# Side-chain edits in a nanobody designed against UPF0102 protein COV76_07635

The target was the bacterial UPF0102 protein COV76_07635.

Target sequence: MTGSRSALGRRGEEAAARFLTRSGYRILERNVRVGRGEVDLIARQGGFICFVEVKSAPVGAAVPPEEHLSAGKRRQLVQLAARWLAARGLSEAPVRFDVAAVTLAEDQPPAVRLIPGAFDADGD

Starting nanobody (the binder), numbered sequentially along the chain: QVQLQESGGGLVQAGGSLRLSCAASGSLSSLAVTGWYRQAPGKEREQVAGIYGRRLKFYADSVKGRFTISRDNDTVYLQMNSLKPEDTAVYYCAAARSVAAWGAGDMDYWGQGTQVTVSS

Predicted complex (target, then binder):
């Protein structure tokens, strides 16, 4: 099979993006790579720049979509955010790190559960 | 050139607290990454906490909720609460000029290390 991302991953990201848009997010960028870091979506919501990681699983999977981020992934996201903000003169902007957990079904709309502030990295 | 000097290490009973300080000889404003690493005997050096850019913070899972990293213009701090014997290590202050710095091998500056010993 060609392509660097799975079909499940692409469907999950599309579902998350649609859900975020309906929930008042403004998508700024998708599939962002900065150095060794990557994030699925960057969006604005409620005065925040949100770095959103999408986790997908099919309905009925033995393990539901993971809502926790590993220490390695959290470090990648923090480093990506710091670099992304600096390049745009936005180092003072409030940021948030969100997870979108997506359950995919073939015959129903995807279910998206949004976890705003999945971990705290901004301020005390 | 920036030189880093740690202070605040020592011997403490389990459950106790210590506050580590890392004084920089130059301005920290030129450093995009600052943080603390630790190394116990026979173990690899590991990142304990970091500040990326001005204020974005990372903590290792083993210290999250117990340790707090902070900084001012010239000093990086590590407040260590609820200390455990497994926190016993040499603690190093480290910094890098670029937010592209990923781990210990990418740090531009290191302190001399300060010993923290937690007894039961």
């Amino acid at each position: 099979m060609t392509g660097s991302r799975s079909a499940l991953g692409r469907r999950g990201e599309e579902a998350a993006a649609r859900f975020l848009t309906r929930s008042g997010y403004r998508i700024l960028e998708r599939n962002v790579r900065v150095g060794r870091g990557e994030v699925d979506l960057i969006a604005r919501q409620g005065g925040f720049i949100c770095f959103v990681e999408v986790k997908s699983a099919p309905v009925g999977a033995a393990v539901p979509p993971e809502e926790h981020l590993s220490a390695g992934k959290r470090r990648q996201l923090v480093q990506l955010a710091a670099r992304w903000l600096a390049a745009r003169g936005l180092s003072e902007a409030p940021v948030r790190f969100d997870v979108a957990a997506v359950t995919l079904a073939e015959d129903q709309p995807p279910a998206v559960r949004l976890i705003p502030g999945a971990f705290d990295a901004d301020g005390d | 050139q920036v030189q880093l000097q740690e202070s605040g290490g020592g011997l403490v009973q389990a459950g106790g607290s210590l506050r580590l300080s890392c004084a920089a000889s130059g301005s920290l404003s030129s450093l995009a990454v600052t943080g603390w690493y630790r190394q116990a005997p026979g173990k690899e050096r590991e990142q304990v906490a970091g500040i990326y850019g001005r204020r974005l913070k990372f903590y290792a899972d083993s210290v999250k909720g117990r340790f707090t990293i902070s900084r001012d213009n010239d000093t990086v701090y590590l407040q260590m609460n609820s200390l455990k014997p497994e926190d016993t290590a040499v603690y190093y202050c480290a910094a890098a000029r670029s937010v592209a710095a990923w781990g210990a091998g990418d740090m531009d500056y290191w302190g001399q290390g300060t010993q923290v010993t937690v007894s039961s």

All structures and outcomes were computed rather than measured, so every effect on binding is a prediction.

Round 1. The edit was R55K, in the binder's CDR2 loop. R55 hydrogen-bonded to the backbone of target E92 and A93 and formed a salt bridge with D122. The binder bearing R55K was predicted to outperform the starting design and became the baseline. K55 kept those interactions, packed against target D122 and D124, and added a salt bridge to D124 and a backbone hydrogen bond with G123. Lysine's slimmer charged tip probably fitted better between these acidic loops.

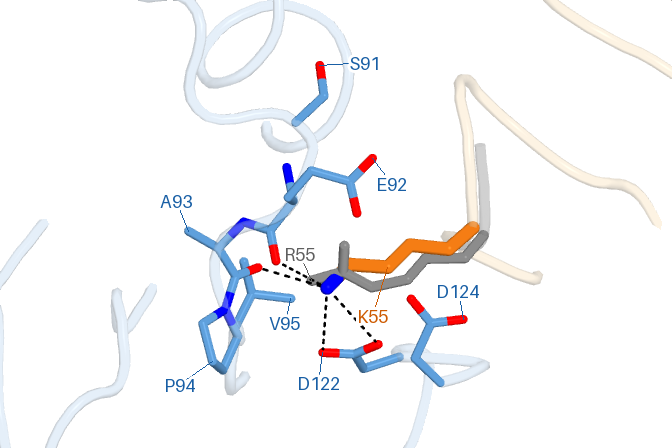
R55K beside target E92, A93, D122 and D124, with the old side chain in gray, the new one in orange and target residues in blue. Dashes in these pictures mark polar contacts in a single prediction; the discussion ignores those that don't recur across predictions.

Round 2. W102E changed a CDR3 tryptophan that lay against target R36, Q76 and Q79. The predicted effect on binding was an improvement, and the edit was carried forward. E102 formed salt bridges with target R36 and R83 and hydrogen-bonded to the R36 backbone, while binder Y52 gained a hydrogen bond to target Q79. This arginine-rich patch appeared to suit a negative charge better than a large aromatic ring.

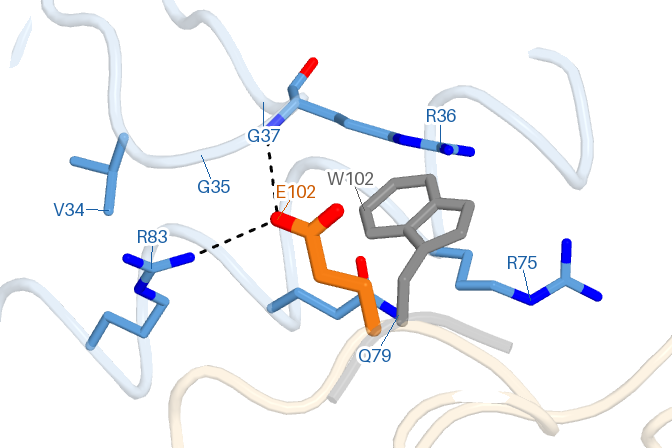
W102E with target R36, R75, Q79 and R83.

Round 3. Y52D replaced a CDR2 tyrosine that packed against V78 and Q79 on a target helix and hydrogen-bonded to Q79. The binder with Y52D fell far short of the baseline in predicted binding and was discarded. It could not be placed reliably on the target. Aspartate was probably too short and too polar to cover V78 as the ring had.

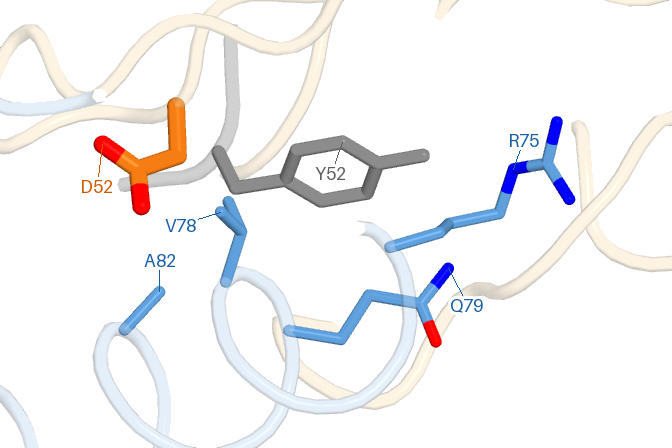
Y52D overlaid on the earlier design's pose, near target V78 and Q79.

Round 4. Y52N+E102Q altered both the tyrosine on target V78 and Q79 and the glutamate paired with target R36 and R83. In this variant, predicted recognition of the target was far poorer, and the baseline stood. No dependable binding pose emerged. Losing the ring or the negative charge could each have been responsible, and the paired edits did not separate the two.

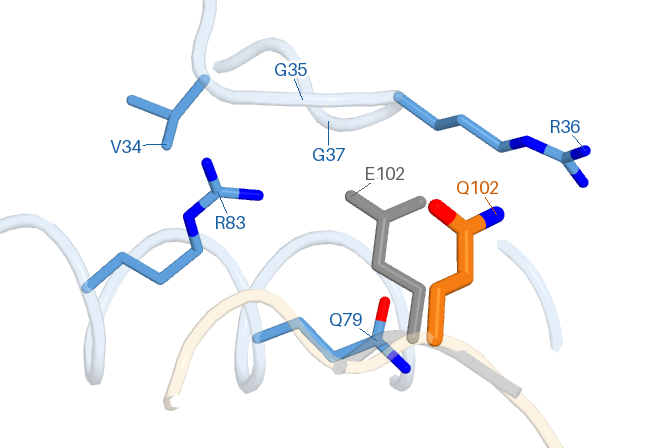
E102Q overlaid on the earlier design's pose, near target R36, Q79 and R83.

Round 5. K55T shortened the lysine that linked the backbone of target E92 and A93 to D122 and G123. The computed verdict was a large loss, and the edit was dropped. T55 only grazed target A121, D122 and G123, and binder L56 lost its contact with D122. Threonine apparently lacked the reach and charge to join the two target loops.

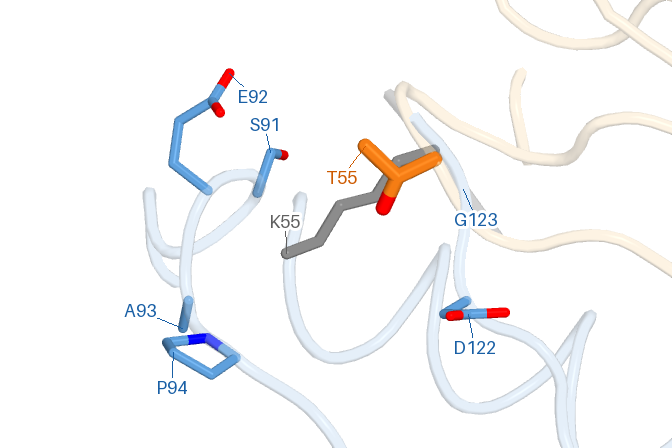
K55T with target E92, A93, D122 and G123.

Round 6. V99L enlarged a CDR3 valine resting on the target's helical residues A82 and R83. Adding V99L was expected to tighten binding, and it entered the baseline. L99 touched the same residues, while nearby contacts shifted: the backbone hydrogen bond to target Q79 passed from binder E102 to A101, and Y52 lost its own bond to Q79. Leucine may have covered A82 and the nonpolar stem of R83 more fully, although the contacts alone did not establish this.

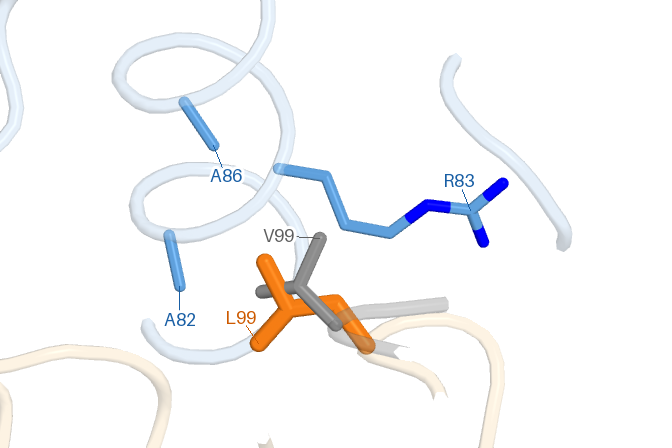
V99L with target A82, R83 and A86.

Round 7. K55R restored the starting arginine in place of the lysine contacting target E92, A93, D122 and G123. The binder bearing K55R was predicted to underperform the baseline, so lysine stayed. R55 kept the D122 salt bridge and extended its hydrogen bonds to the backbone of target S91, but lost the packing on D122 and the backbone bond with G123. Binder R54 and K57 also lost contacts. As in round 1, shape seemed to matter alongside charge.

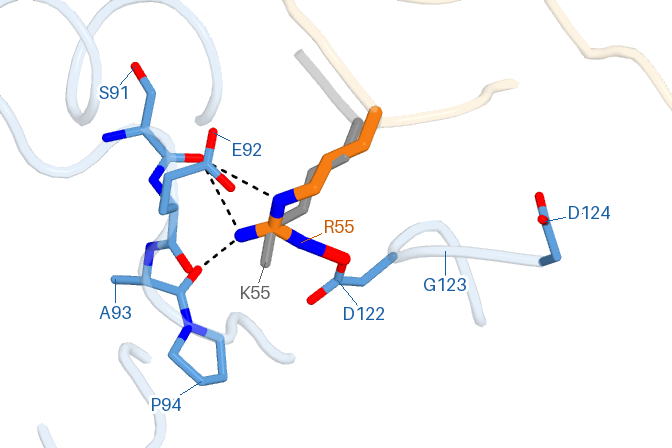
K55R with target S91, E92, A93, D122 and G123.

Round 8. K55A+E102D shortened the lysine paired with target D122 and the glutamate paired with target R36. The modelled effect was a severe impairment, and neither edit was kept. A55 made only marginal contact with target A121, while D102 left R36 and formed a salt bridge with target R75. Losing the lysine plausibly contributed, given round 5, but the effect of E102D alone remained unknown.

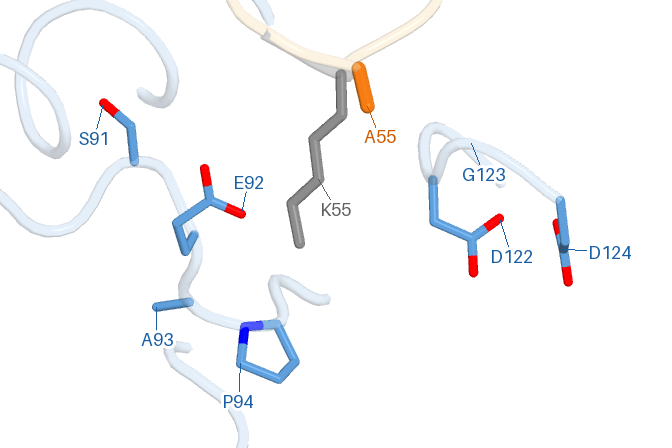
K55A with target E92, A93, D122 and D124.

Round 9. A32G+V33I changed neighboring CDR1 residues, neither of which touched the target consistently. The binder with this pair was predicted to outbind the baseline, and both edits were retained. G32 still made no stable contact, and I33 just brushed target Q79. Binder R54 gained packing on target S91, while E102 lost its hydrogen bond to the target R36 backbone. These contacts did not explain the gain, and neither edit could be credited individually.

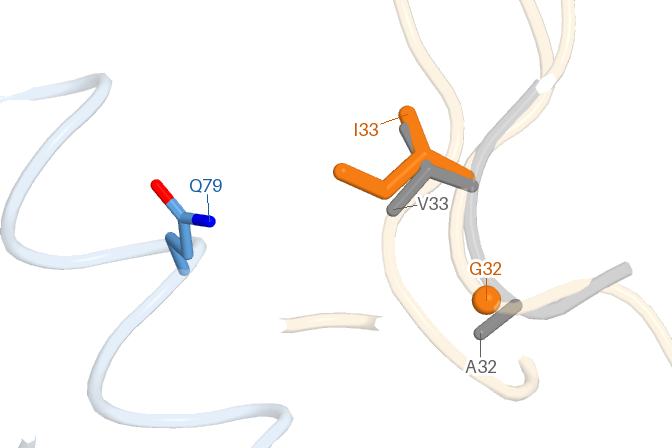
A32G+V33I with target Q79.

Round 10. L56G removed a CDR2 side chain that packed against target A81 and A82. In the L56G variant, predicted recognition was much poorer, and leucine was retained. The modelled complex had no trustworthy arrangement. Alanines leave room on a helix surface for a larger nonpolar partner, and glycine probably left that space empty.

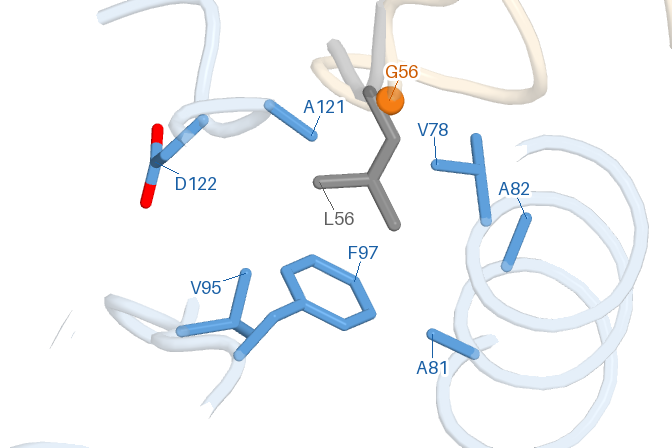
L56G overlaid on the earlier design's pose, near target V78, A81, A82 and F97.

Round 11. L99N put a polar amide in place of the leucine that covered target A82 and R83 and bonded through its backbone to Q79. The predicted verdict was a large loss, leaving the baseline unchanged. N99 scarcely reached R83, and binder F58 and Y59 lost contacts with target R74. Asparagine is close to leucine in size, so its polarity was the likelier problem.

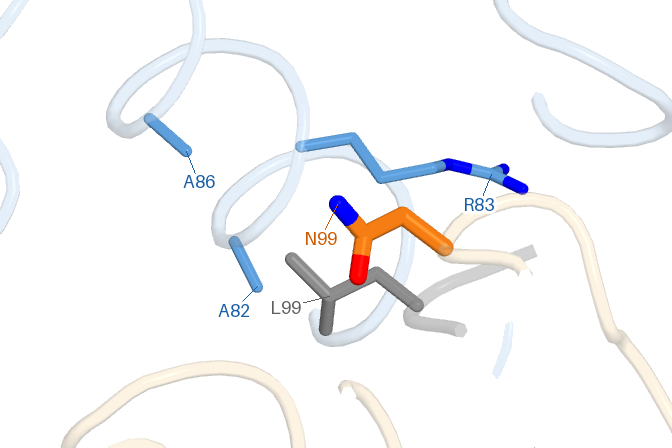
L99N with target A82, R83 and A86.

Round 12. F58V replaced a CDR2 phenylalanine lying across target A71, R74 and R75. This edit was expected to make binding much weaker and was rejected. V58 packed against R75 and V78 but reached neither A71 nor R74, and binder Y59 lost its backbone hydrogen bond to R74. The broad ring probably spanned this stretch of helix in a way that valine could not.

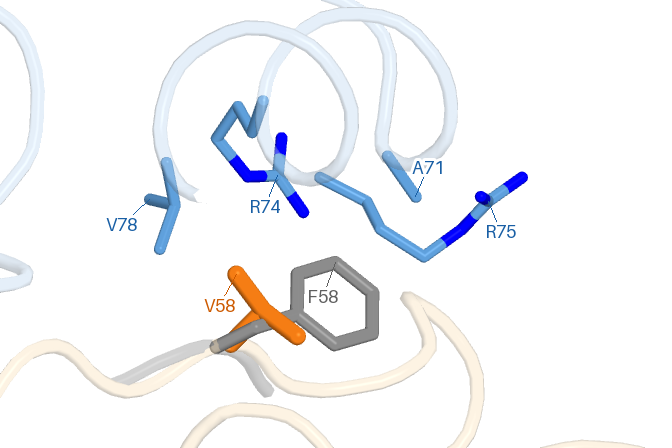
F58V with target A71, R74, R75 and V78.

Round 13. L99V returned the leucine on target A82 and R83 to the starting valine. The binder bearing L99V was computed to underperform the baseline and was set aside. V99 kept the backbone bond to target Q79 and the packing on R83 but lost A82, while binder K55 lost its bonds to target G123 and D124. Together with rounds 6 and 11, this suggested that nonpolar character mattered most here, with leucine's extra length a further benefit.

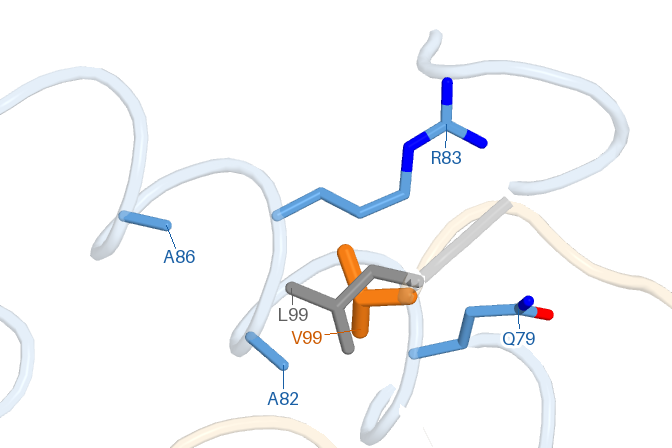
L99V with target Q79, A82 and R83.

Round 14. L56K introduced a positive charge where leucine packed against target A81 and A82. The predicted result was a major impairment, and the edit was not adopted. As with glycine, no reliable pose was found. Lysine supplied bulk but probably forced a charge against a nonpolar surface, suggesting that this site needed both volume and hydrophobicity.

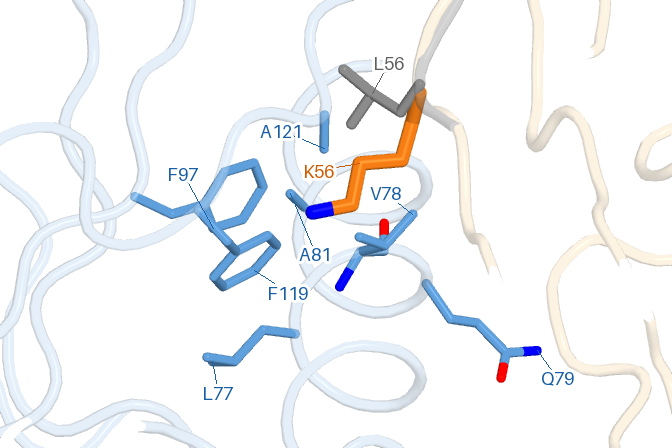
L56K overlaid on the earlier design's pose, near target V78, A81, F97 and F119.

Round 15. L99V+A100D changed the leucine on target A82 and R83 and the adjacent alanine, which lightly touched target Q79 and R83. The binder with both edits was predicted to underperform the baseline, which was kept. D100 packed against R83 and formed a salt bridge with it, but V99 again lost A82, and binder K55 again lost its bonds to target G123 and D124. The added charge pair apparently did not make up for the loss seen with L99V alone.

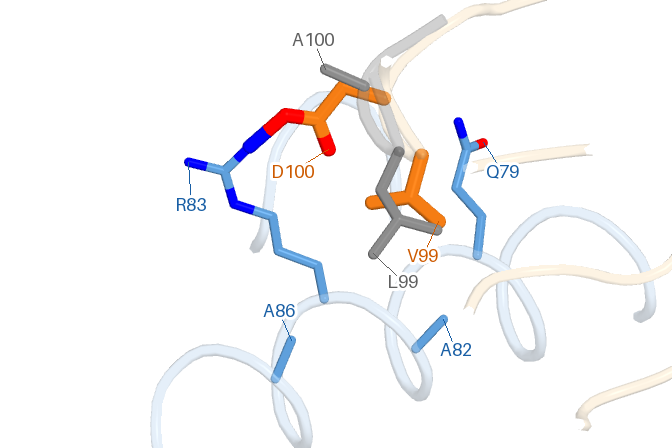
L99V+A100D with target Q79, A82 and R83.

Round 16. K57M removed the charge from a CDR2 residue that shared a backbone hydrogen bond with target A121 and packed against G123. In the K57M variant, predicted recognition was essentially intact, and with no clear gain the baseline kept lysine. M57 preserved both interactions. The position probably contributed through its backbone and general shape more than its charge.

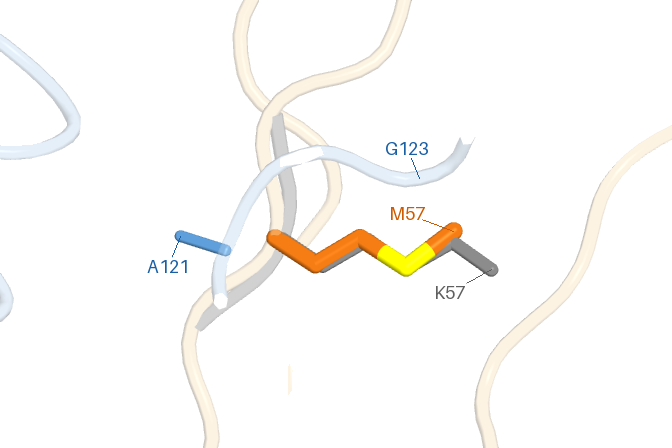
K57M with target A121 and G123.

Round 17. G53P replaced a CDR2 glycine that made only faint contact with target A82. The computed verdict was a large loss, and glycine stayed. The variant had no credible pose on the target. Proline restricts the backbone and removes its amide hydrogen, so it may have distorted the loop that presented binder Y52, K55 and L56.

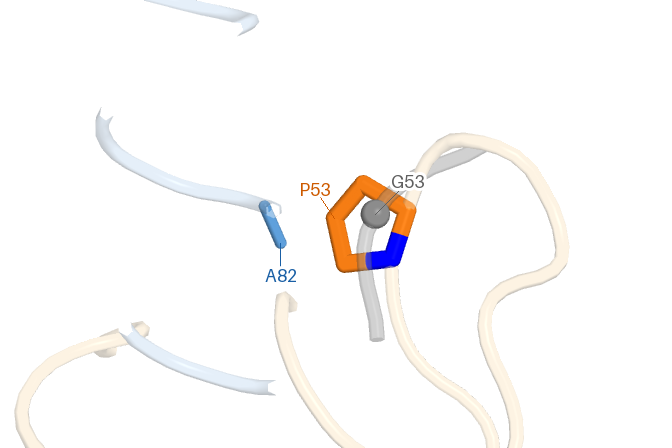
G53P overlaid on the earlier design's pose, near target A82.

The best design overall was the baseline set in round 9, carrying A32G+V33I+R55K+V99L+W102E. It was predicted to bind far better than the starting nanobody, and its interface was modelled with confidence.

Final sequence: QVQLQESGGGLVQAGGSLRLSCAASGSLSSLGITGWYRQAPGKEREQVAGIYGRKLKFYADSVKGRFTISRDNDTVYLQMNSLKPEDTAVYYCAAARSLAAEGAGDMDYWGQGTQVTVSS

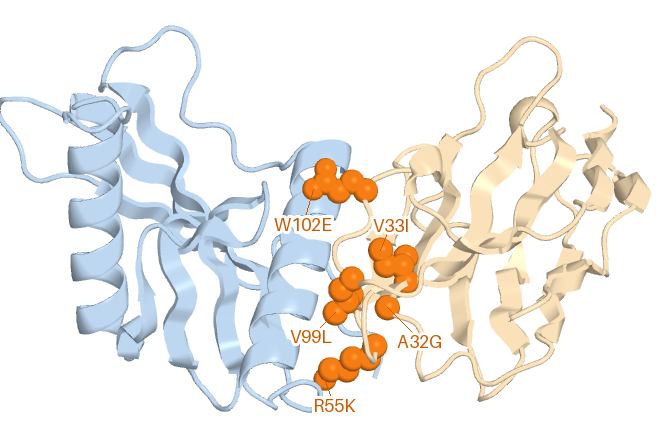
The whole final complex, with the target in pale blue, the binder in pale orange and side chains that differ from the start as orange spheres.

Against this target, the predictions favored nonpolar coverage of the helical surface, flanked by matched charges. On the helix, they favored aromatic rings at binder positions 52 (against target V78 and Q79) and 58 (against A71, R74 and R75), and leucines at 56 (against A81 and A82) and 99 (against A82 and R83). At the edges, they preferred lysine to arginine at binder position 55, between the target's E92 and D122 loops, and glutamate to tryptophan at 102, facing target R36. Binder position 57 tolerated methionine, while the CDR1 pair G32 and I33 helped for unexplained reasons. The changes to avoid, by these predictions, were short side chains at binder positions 52, 55, 56 and 58, a charge at 56, a polar or smaller residue at 99, and proline at 53.